Q: The target is a TRASH domain-containing protein from Chloroflexota: MGILDIFRKKPATAVDPVCHMTVEKESARATSEYEGETYYFCAPGCKHTFDEDPPKFIGADKPAVEM

The starting antibody Fv, numbered sequentially along each chain, is: VH: EVQLVESGGGLVQPGGSLRLSCAASGFTFSDYIMNWVRQAPGKGLEWVGEIPSKSYNYTTHYAESVKGRFTISRDDSKNSLYLQMNSLKTEDTAVYYCARTDNNYDRDDRSFDSLDPWGQGTTVTVSS VL: DIVMTQTPLSLSVTPGQPASISCKSSQSLTPTPRLTLLNWVLQKPGQSPQRLIYEASRRASGVPDRFSGSGSGTDFTLKISRVEAEDVGVYYCMQALNAYTFGQGTKLEIK

The predicted pose of the binder on its target:
């Protein structure tokens, strides 16, 4: 029964900008700060990939073309 | 060279407890995410859980089959990884391995989140 | 959970002949062309597991070049160009995108 969810803010989740999996912010396996924003990752490899070129993975929604 | 050595396995009754240890050498232990993986007799490999290093700001994670019963801890000053197993069940009978998450961020030879090395394993038998 | 499915589960090979093992994941393991979170692990009889292939296609140190890995997305293959007696053991694929999940294993035997 989800009555407690009504009285609390939604659990904070984010989408890993590299692999597009949904992660829980409290238990994300890795994070990065870029230009005042926090990004959350499902795997350390995704964080490293993001950190090499953050603008490649942010902005408008996910890329229409696979890399 | 890089080595992982498990110990603490043995025979225990259902409902019992056991603590496993993994001694690490040949690398800077505190920099690495560490894992426990188990293998039941005649079965495949099953990941048990991971404990973060100081470089990763997140919590210890567990497979659903052991959550609430097993606790992973580490002592970086002793280069040691631990698995506290409580409320043991017969299905926990397995060889338990420790394994290091190997992240190599070298641009030419990158290795993301592989498990290397593995220890030799320690056997836990849960039987009445 | 990401499900990893290996085929075949058992393989019997004449020495000197090739072998091929398939691994399929329930979701893509290649979020970008330069990040592939698929590994192969070998467990020889009586031994602990050892890293064999990482990043789908990169051989771990000491692994002979008769071993090769390929694939992307959800479909991956491990090939041995010429099976030798020392290659006997169980081969597992393993995803590293969301924690770790292993395939069921493929037992390679010499006939």
């Amino acid at each position: 029964m989800g009555i407690l969810d009504i009285f609390r803010k939604k659990p904070a989740t984010a989408v890993d900008p590299v692999c597009h999996m949904t992660v829980e912010k409290e238990s994300a396996r890795a994070t990065s700060e870029y230009e005042g924003e926090t990004y959350y990752f499902c795997a350390p490899g995704c964080k490293h990939t993001f950190d090499e070129d953050p603008p490649k993975f942010i902005g408008a929604d996910k890329p229409a073309v696979e890399m | 060279e890089v080595q992982l050595v498990e110990s603490g396995g043995g025979l225990v009754q259902p409902g019992g407890s056991l603590r496993l240890s993994c001694a690490a050498s040949g690398f800077t232990f505190s920099d690495y995410i560490m894992n426990w993986v188990r293998q039941a007799p005649g079965k495949g490999l099953e990941w048990v859980g991971e404990i973060p290093s100081k470089s990763y700001n997140y919590t210890t994670h567990y497979a659903e089959s052991v959550k609430g019963r097993f606790t992973i801890s580490r002592d970086d000053s002793k280069n040691s990884l631990y698995l506290q197993m409580n409320s043991l069940k017969t299905e926990d009978t397995a060889v338990y391995y420790c394994a290091r998450t190997d992240n190599n961020y070298d641009r030419d030879d990158r290795s993301f989140d592989s498990l290397d090395p593995w220890g030799q394993g320690t056997t836990v038998t849960v039987s009445s | 959970d990401i499900v990893m499915t290996q085929t075949p589960l058992s393989l019997s090979v004449t020495p000197g002949q090739p072998a091929s093992i398939s691994c399929k994941s329930s979701q893509s393991l290649t979020p970008t062309p330069r990040l592939t979170l698929l590994n192969w692990v070998l467990q020889k009889p009586g031994q602990s597991p050892q890293r064999l292939i990482y990043e789908a296609s990169r051989r771990a140190s000491g692994v002979p070049d008769r071993f090769s890995g390929s694939g992307s997305g959800t479909d991956f293959t491990l090939k041995i160009s010429r099976v030798e007696a020392e290659d006997v053991g169980v081969y597992y694929c393993m995803q590293a995108l969301n924690a770790y999940t292993f395939g069921q294993g493929t037992k390679l035997e010499i006939k």

A: Every structure and binding outcome here is a prediction from a modeled interface, not a measurement.

Q: Would VL L97N + VL N98S bind any differently from the starting design, our reference?

A: Yes, more weakly, by prediction. In CDR-L3, VL L97 rests against target C19, M21 and C42, and VL N98 also meets M21. The variant has no reliable pose. Polar asparagine probably suits this sulfur-rich patch less than leucine does, though either edit could be responsible.

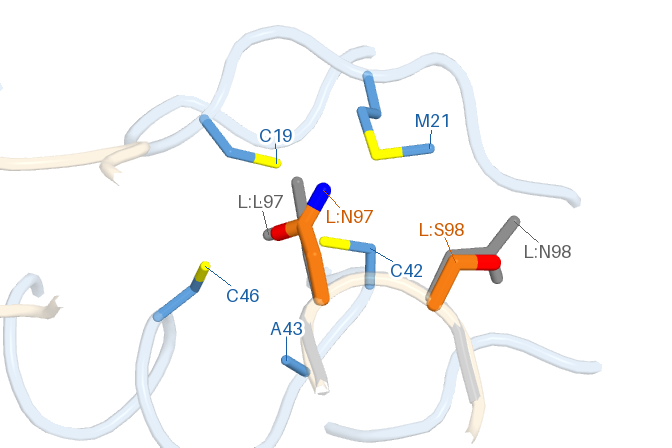
VL L97N + VL N98S overlaid on the reference pose near target C19, M21 and C42, with old side chains gray, new ones orange and target residues blue. Dashes in these pictures mark polar contacts in a single prediction; a bond that most other predictions lack is treated as absent in the text.

Q: Does VH D113M + VL L35S improve affinity?

A: No, predicted affinity drops. VH D113 in CDR-H3 touches target P44 and hydrogen-bonds to the G45 backbone, while VL L35 in CDR-L1 covers target G45 and C46. The new contacts are uncertain, but methionine is a poor hydrogen-bond acceptor and serine offers little nonpolar surface.

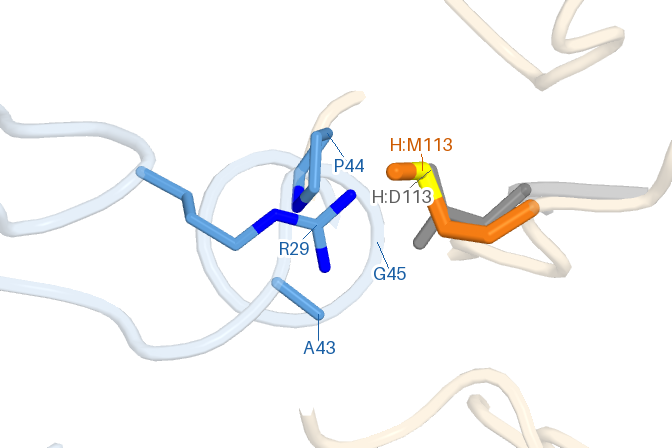
VH D113M overlaid on the reference pose near target P44 and G45.

Q: Would VH Y58D + VH F112W be preferred over the reference?

A: No, neither is predicted to bind better, so the reference stays. In CDR-H2, aspartate gives up VH Y58's contact with target A28 and R29. In CDR-H3, tryptophan lies against target G45 and H48 as phenylalanine does. Both edits may be tolerated, or their effects may cancel.

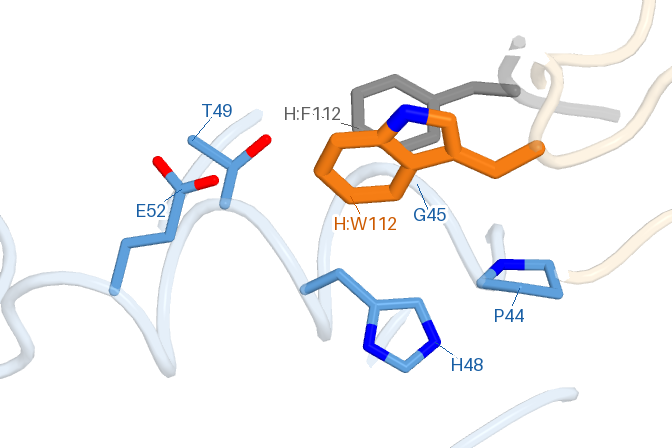
VH F112W beside target G45 and H48.

Q: Would you expect VL L35Y + VL L97E to help engagement?

A: No, it should hinder it. The leucines cover the target's cysteine patch, VL L35 at C46 and VL L97 at C19 and C42. The variant cannot be placed confidently. Tyrosine may be too bulky there, and burying glutamate's charge is likely costly.

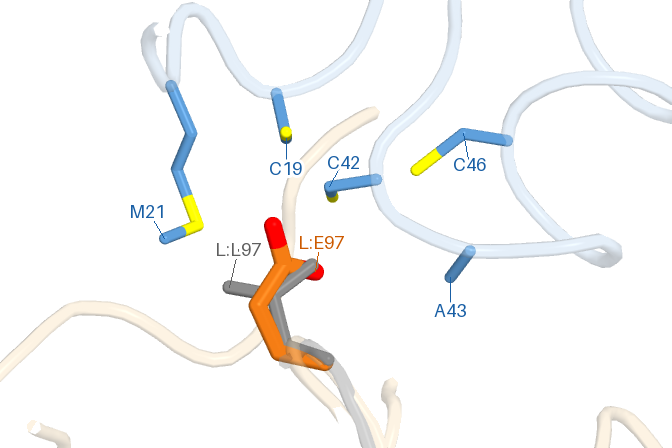
VL L97E overlaid on the reference pose near target C19, M21 and C42.

Q: Is VH E50Y + VL L35H a stronger or weaker binder than the reference?

A: Weaker, as modeled, with no dependable pose. VH E50 in CDR-H2 forms a salt bridge with target R29, which neutral tyrosine cannot do. Histidine also brings polarity where VL L35 meets target G45 and C46. Either could explain the loss.

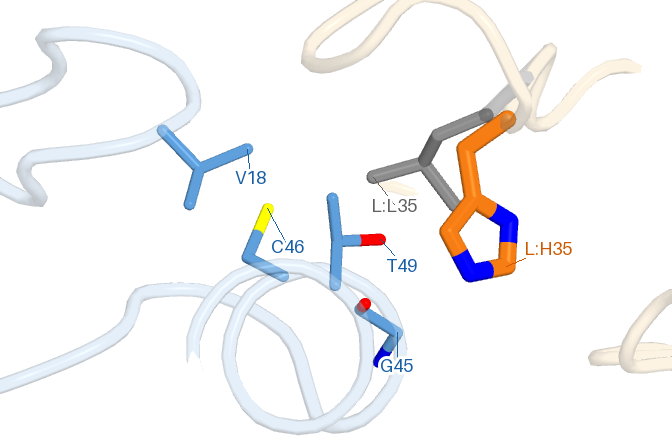
VL L35H overlaid on the reference pose near target G45 and C46.

Q: Would VH Y58E + VL P31F change binding?

A: Yes, it is predicted to weaken. VH Y58 leans on target A28 and R29, and VL P31 in CDR-L1 on target V18 and C19. The variant's placement is unresolved, but exchanging compact, rigid proline for phenylalanine could crowd the site or reshape the loop.

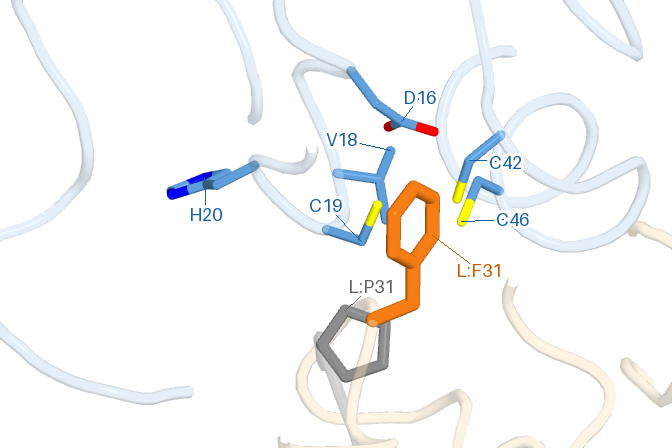
VL P31F overlaid on the reference pose near target V18 and C19.

Q: Does VL P31Y alone improve affinity?

A: No, computed affinity drops. Proline's fit against target V18 and C19 gives way to an uncertain pose. This single edit strengthens the inference that a large aromatic ring is unsuitable here.

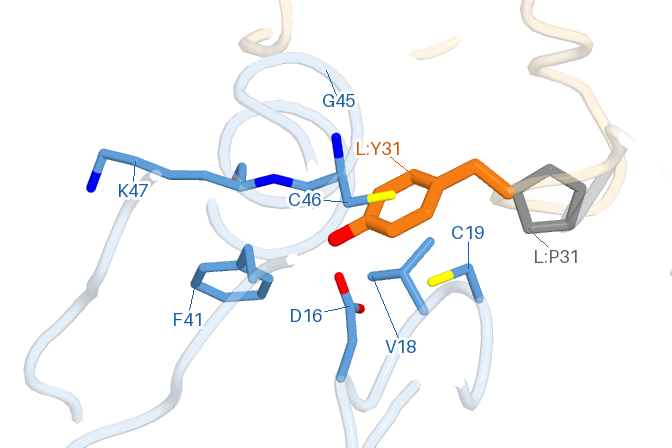
VL P31Y overlaid on the reference pose near target V18 and C19.

Q: Would VH Y58E + VL L35F be preferred over the reference?

A: No, the reference is predicted to bind better. The original residues touch target A28 and R29, and G45 and C46, respectively; their replacements cannot be located reliably. An earlier variant tolerates an acidic residue at VH 58, so suspicion leans toward phenylalanine's bulk, without isolating it.

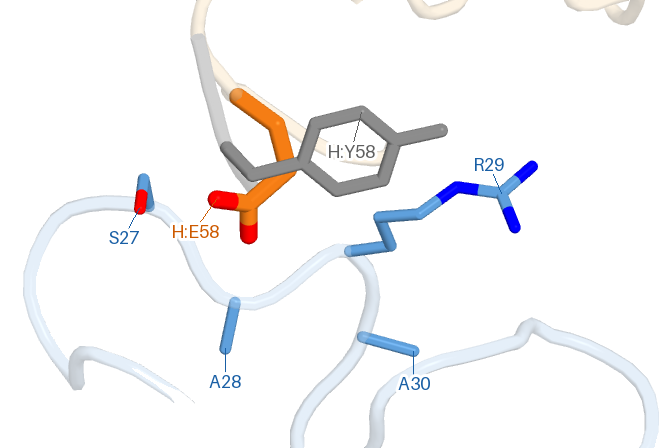
VH Y58E overlaid on the reference pose near target A28 and R29.

Q: Would you expect VH F112I + VL L97W to help?

A: No, it should hinder engagement, and no convincing pose emerges. Branched isoleucine may not reproduce VH F112's fit against target G45 and H48, while tryptophan may overfill VL L97's place by target C19, M21 and C42.

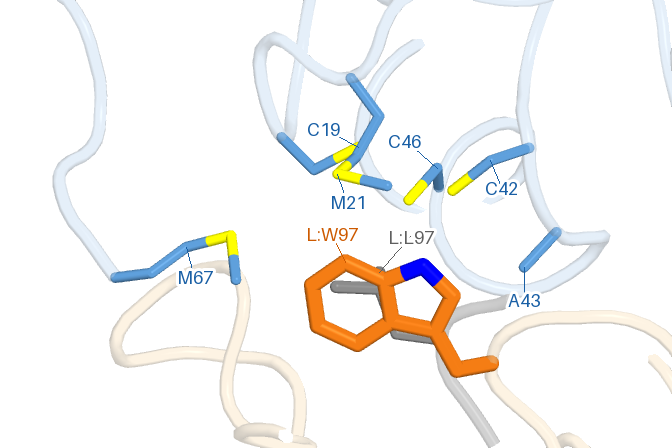
VL L97W beside target C19, M21 and C42.

Q: Is VH D113G stronger or weaker than the reference?

A: Weaker, by prediction, and its pose is uncertain. Glycine removes the side chain that sits against target P44 and probably the hydrogen bond to the G45 backbone. Added loop flexibility may also cost something.

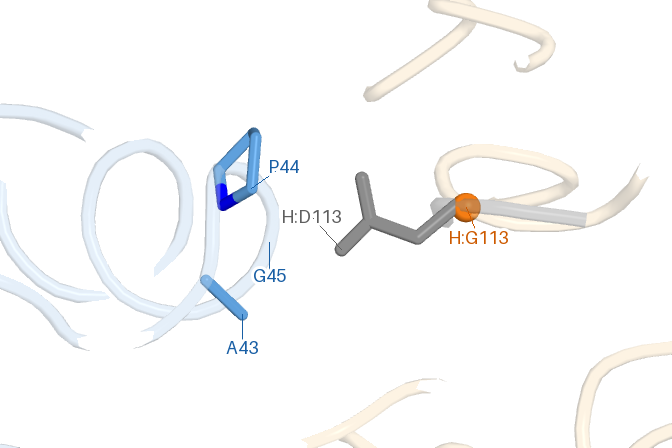
VH D113G overlaid on the reference pose near target P44 and G45.

Q: Would VH Y56M + VL T32Q bind any differently?

A: Yes, more weakly in the model. VH Y56 in CDR-H2 rests on target A30 and P44, and VL T32 in CDR-L1 on target F57. The new contacts are unclear; flexible methionine and glutamine may fit those surfaces less snugly.

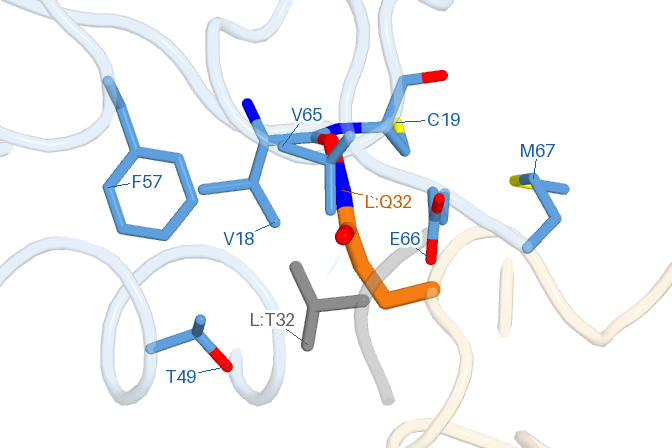
VL T32Q beside target V18 and F57.

Q: Does VH R110P + VH D113G improve affinity?

A: No, expected affinity drops, with no trustworthy pose. Proline cannot keep the salt bridge from VH R110 in CDR-H3 to target E52, and glycine again removes the aspartate at target P44 and G45. Since VH D113G is unfavorable alone, proline's share is unknown.

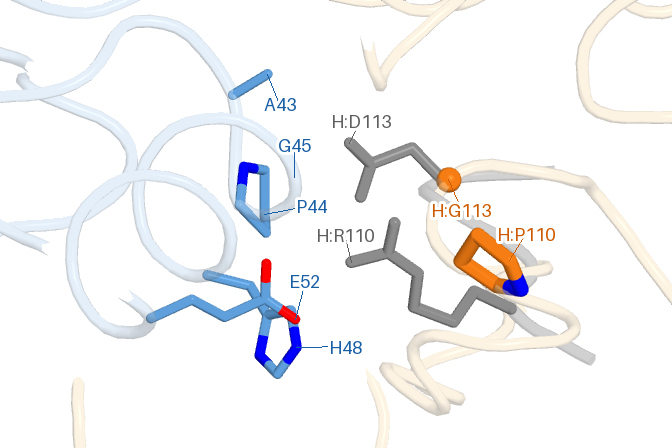
VH R110P + VH D113G overlaid on the reference pose near target P44, G45 and E52.

Q: Would VH D113F + VL Q27M be preferred over the reference?

A: No, the reference should bind better. Phenylalanine's ring cannot replace aspartate's hydrogen bond to target G45, whereas VL Q27 in CDR-L1 only grazes target M21. That makes the VH edit the likelier cause, although the variant's contacts are unresolved.

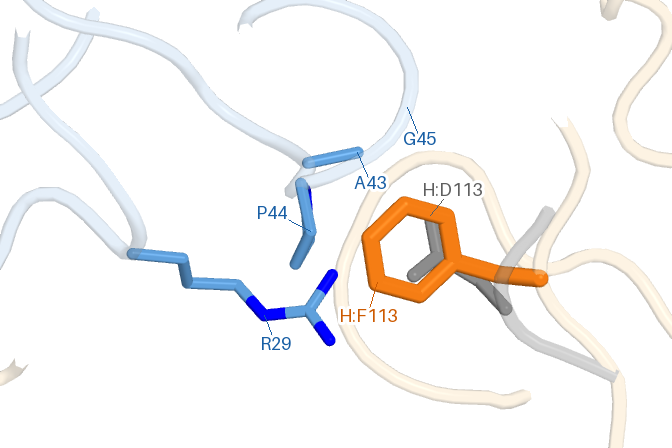
VH D113F overlaid on the reference pose near target P44 and G45.

Q: Would you expect VH F112M + VL T32V to help?

A: No, predicted engagement seems unaffected, so the starting design remains the reference. Methionine keeps phenylalanine's contact with target G45 and H48, suggesting that a ring is optional. Valine, shaped like threonine but nonpolar, keeps target F57 and adds V18. VH E50 also settles against target R29, yet these additions bring no clear gain.

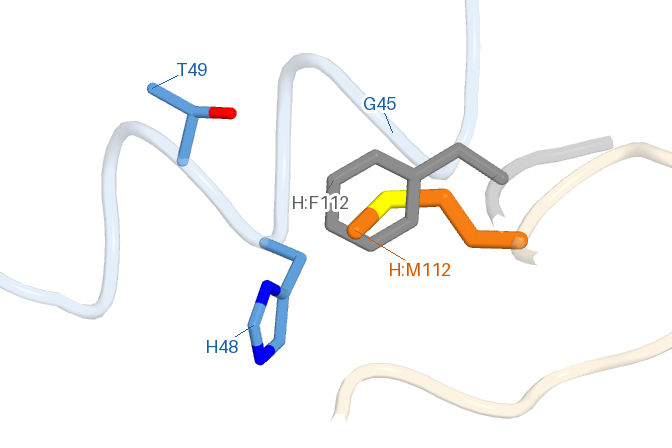
VH F112M beside target G45 and H48.

Q: Is VH P52L + VH R107P stronger or weaker than the reference?

A: Stronger, by prediction, and it becomes the reference. Neither original residue touches the target steadily. Leucine in CDR-H2 now reaches target R29, while proline in CDR-H3 still makes no lasting contact. VH E50 also gains packing against R29, and VH Y56 meets target T31 and hydrogen-bonds to its backbone. Leucine plausibly suits arginine's nonpolar stem, but proline could contribute through loop shape.

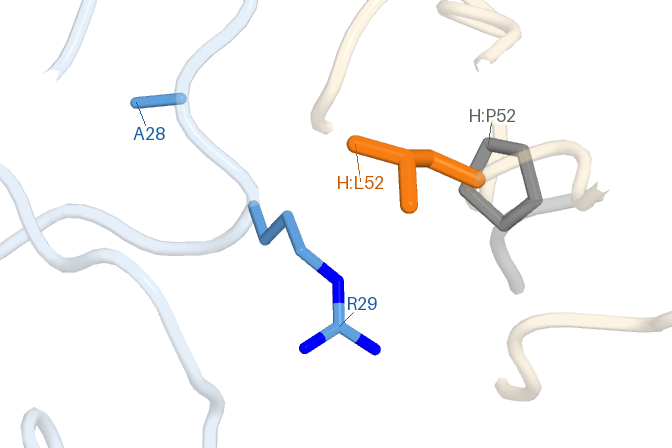
VH P52L beside target A28 and R29.

Q: Would VH S55T + VH Y105P bind any differently from this reference?

A: Yes, more strongly as modeled, and both edits carry forward. Neither serine nor threonine at VH 55 in CDR-H2 has a persistent target contact. In CDR-H3, proline loses VH Y105's contact with target H48, while VH N103 gains one with target P44. The contacts alone do not explain the gain; a change in loop conformation might.

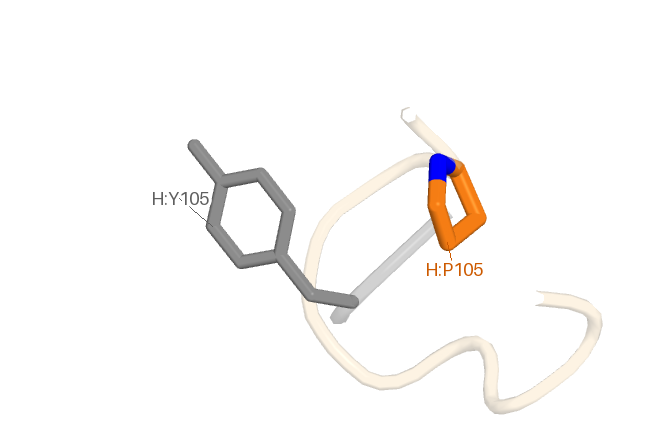
VH Y105P, with the previous binder overlaid on the new pose and no target residue close enough to show.

Q: Does adding VL A99L improve affinity?

A: Yes, predicted affinity improves, and the edit is kept. Alanine in CDR-L3 only brushes target R29, whereas the longer leucine lies against it. Framework residue VH H61 gains contact with R29 too. This gain belongs to a single edit, probably through fuller enclosure of the arginine.

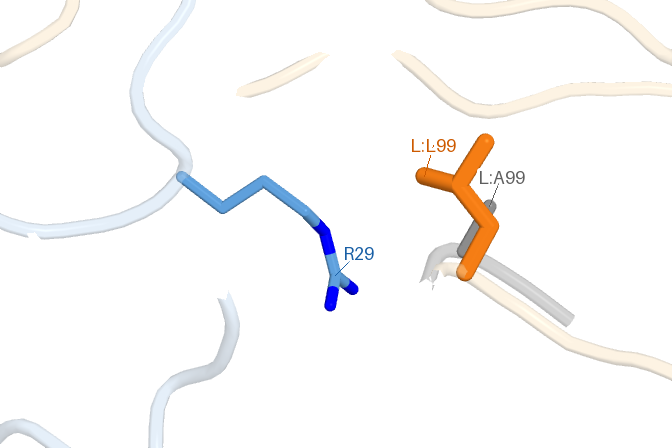
VL A99L beside target R29.

Q: Which design ranks best overall?

A: The one carrying VH P52L + VH S55T + VH Y105P + VH R107P + VL A99L, predicted to bind far better than the start, with a confidently modeled interface: VH: EVQLVESGGGLVQPGGSLRLSCAASGFTFSDYIMNWVRQAPGKGLEWVGEILSKTYNYTTHYAESVKGRFTISRDDSKNSLYLQMNSLKTEDTAVYYCARTDNNPDPDDRSFDSLDPWGQGTTVTVSS VL: DIVMTQTPLSLSVTPGQPASISCKSSQSLTPTPRLTLLNWVLQKPGQSPQRLIYEASRRASGVPDRFSGSGSGTDFTLKISRVEAEDVGVYYCMQALNLYTFGQGTKLEIK

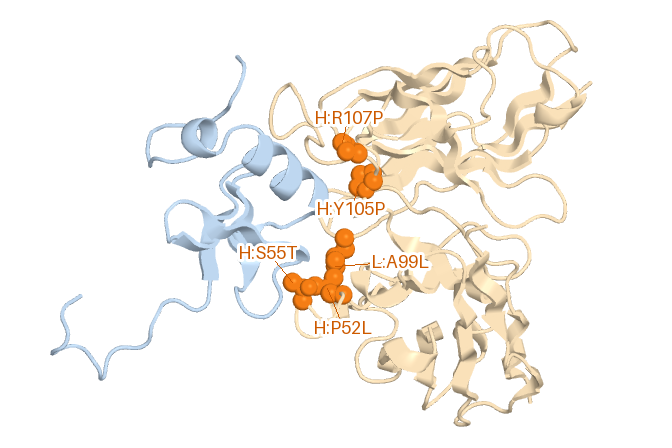
The final complex, with the target pale blue, the binder pale orange and side chains that differ from the start as orange spheres.

Q: What does this target want from a binder?

A: The predictions favor surrounding target R29 with an acidic partner at VH E50, nonpolar side chains at VH L52 and VL L99, and a hydrogen bond from VL Y100. Nearby, VH Y56 and VH H61 hydrogen-bond to the target backbone at T31 and S27, respectively.

Along the target helix, they favor aspartate at VH 113 for P44 and G45, and a sizable nonpolar residue at VH 112 for G45 and H48: phenylalanine, with tryptophan or methionine apparently tolerated. VH R110 supplies a positive charge for target E52. The patch around target C19, M21 and C46 appears to prefer compact proline at VL 31 and leucines at VL 35 and VL 97.

The clearest things to avoid are tyrosine at VL 31 and glycine at VH 113. The predictions also disfavor large nonpolar residues at VH 113 and polar, charged or aromatic replacements for VL L35 and VL L97, though that evidence comes only from paired edits.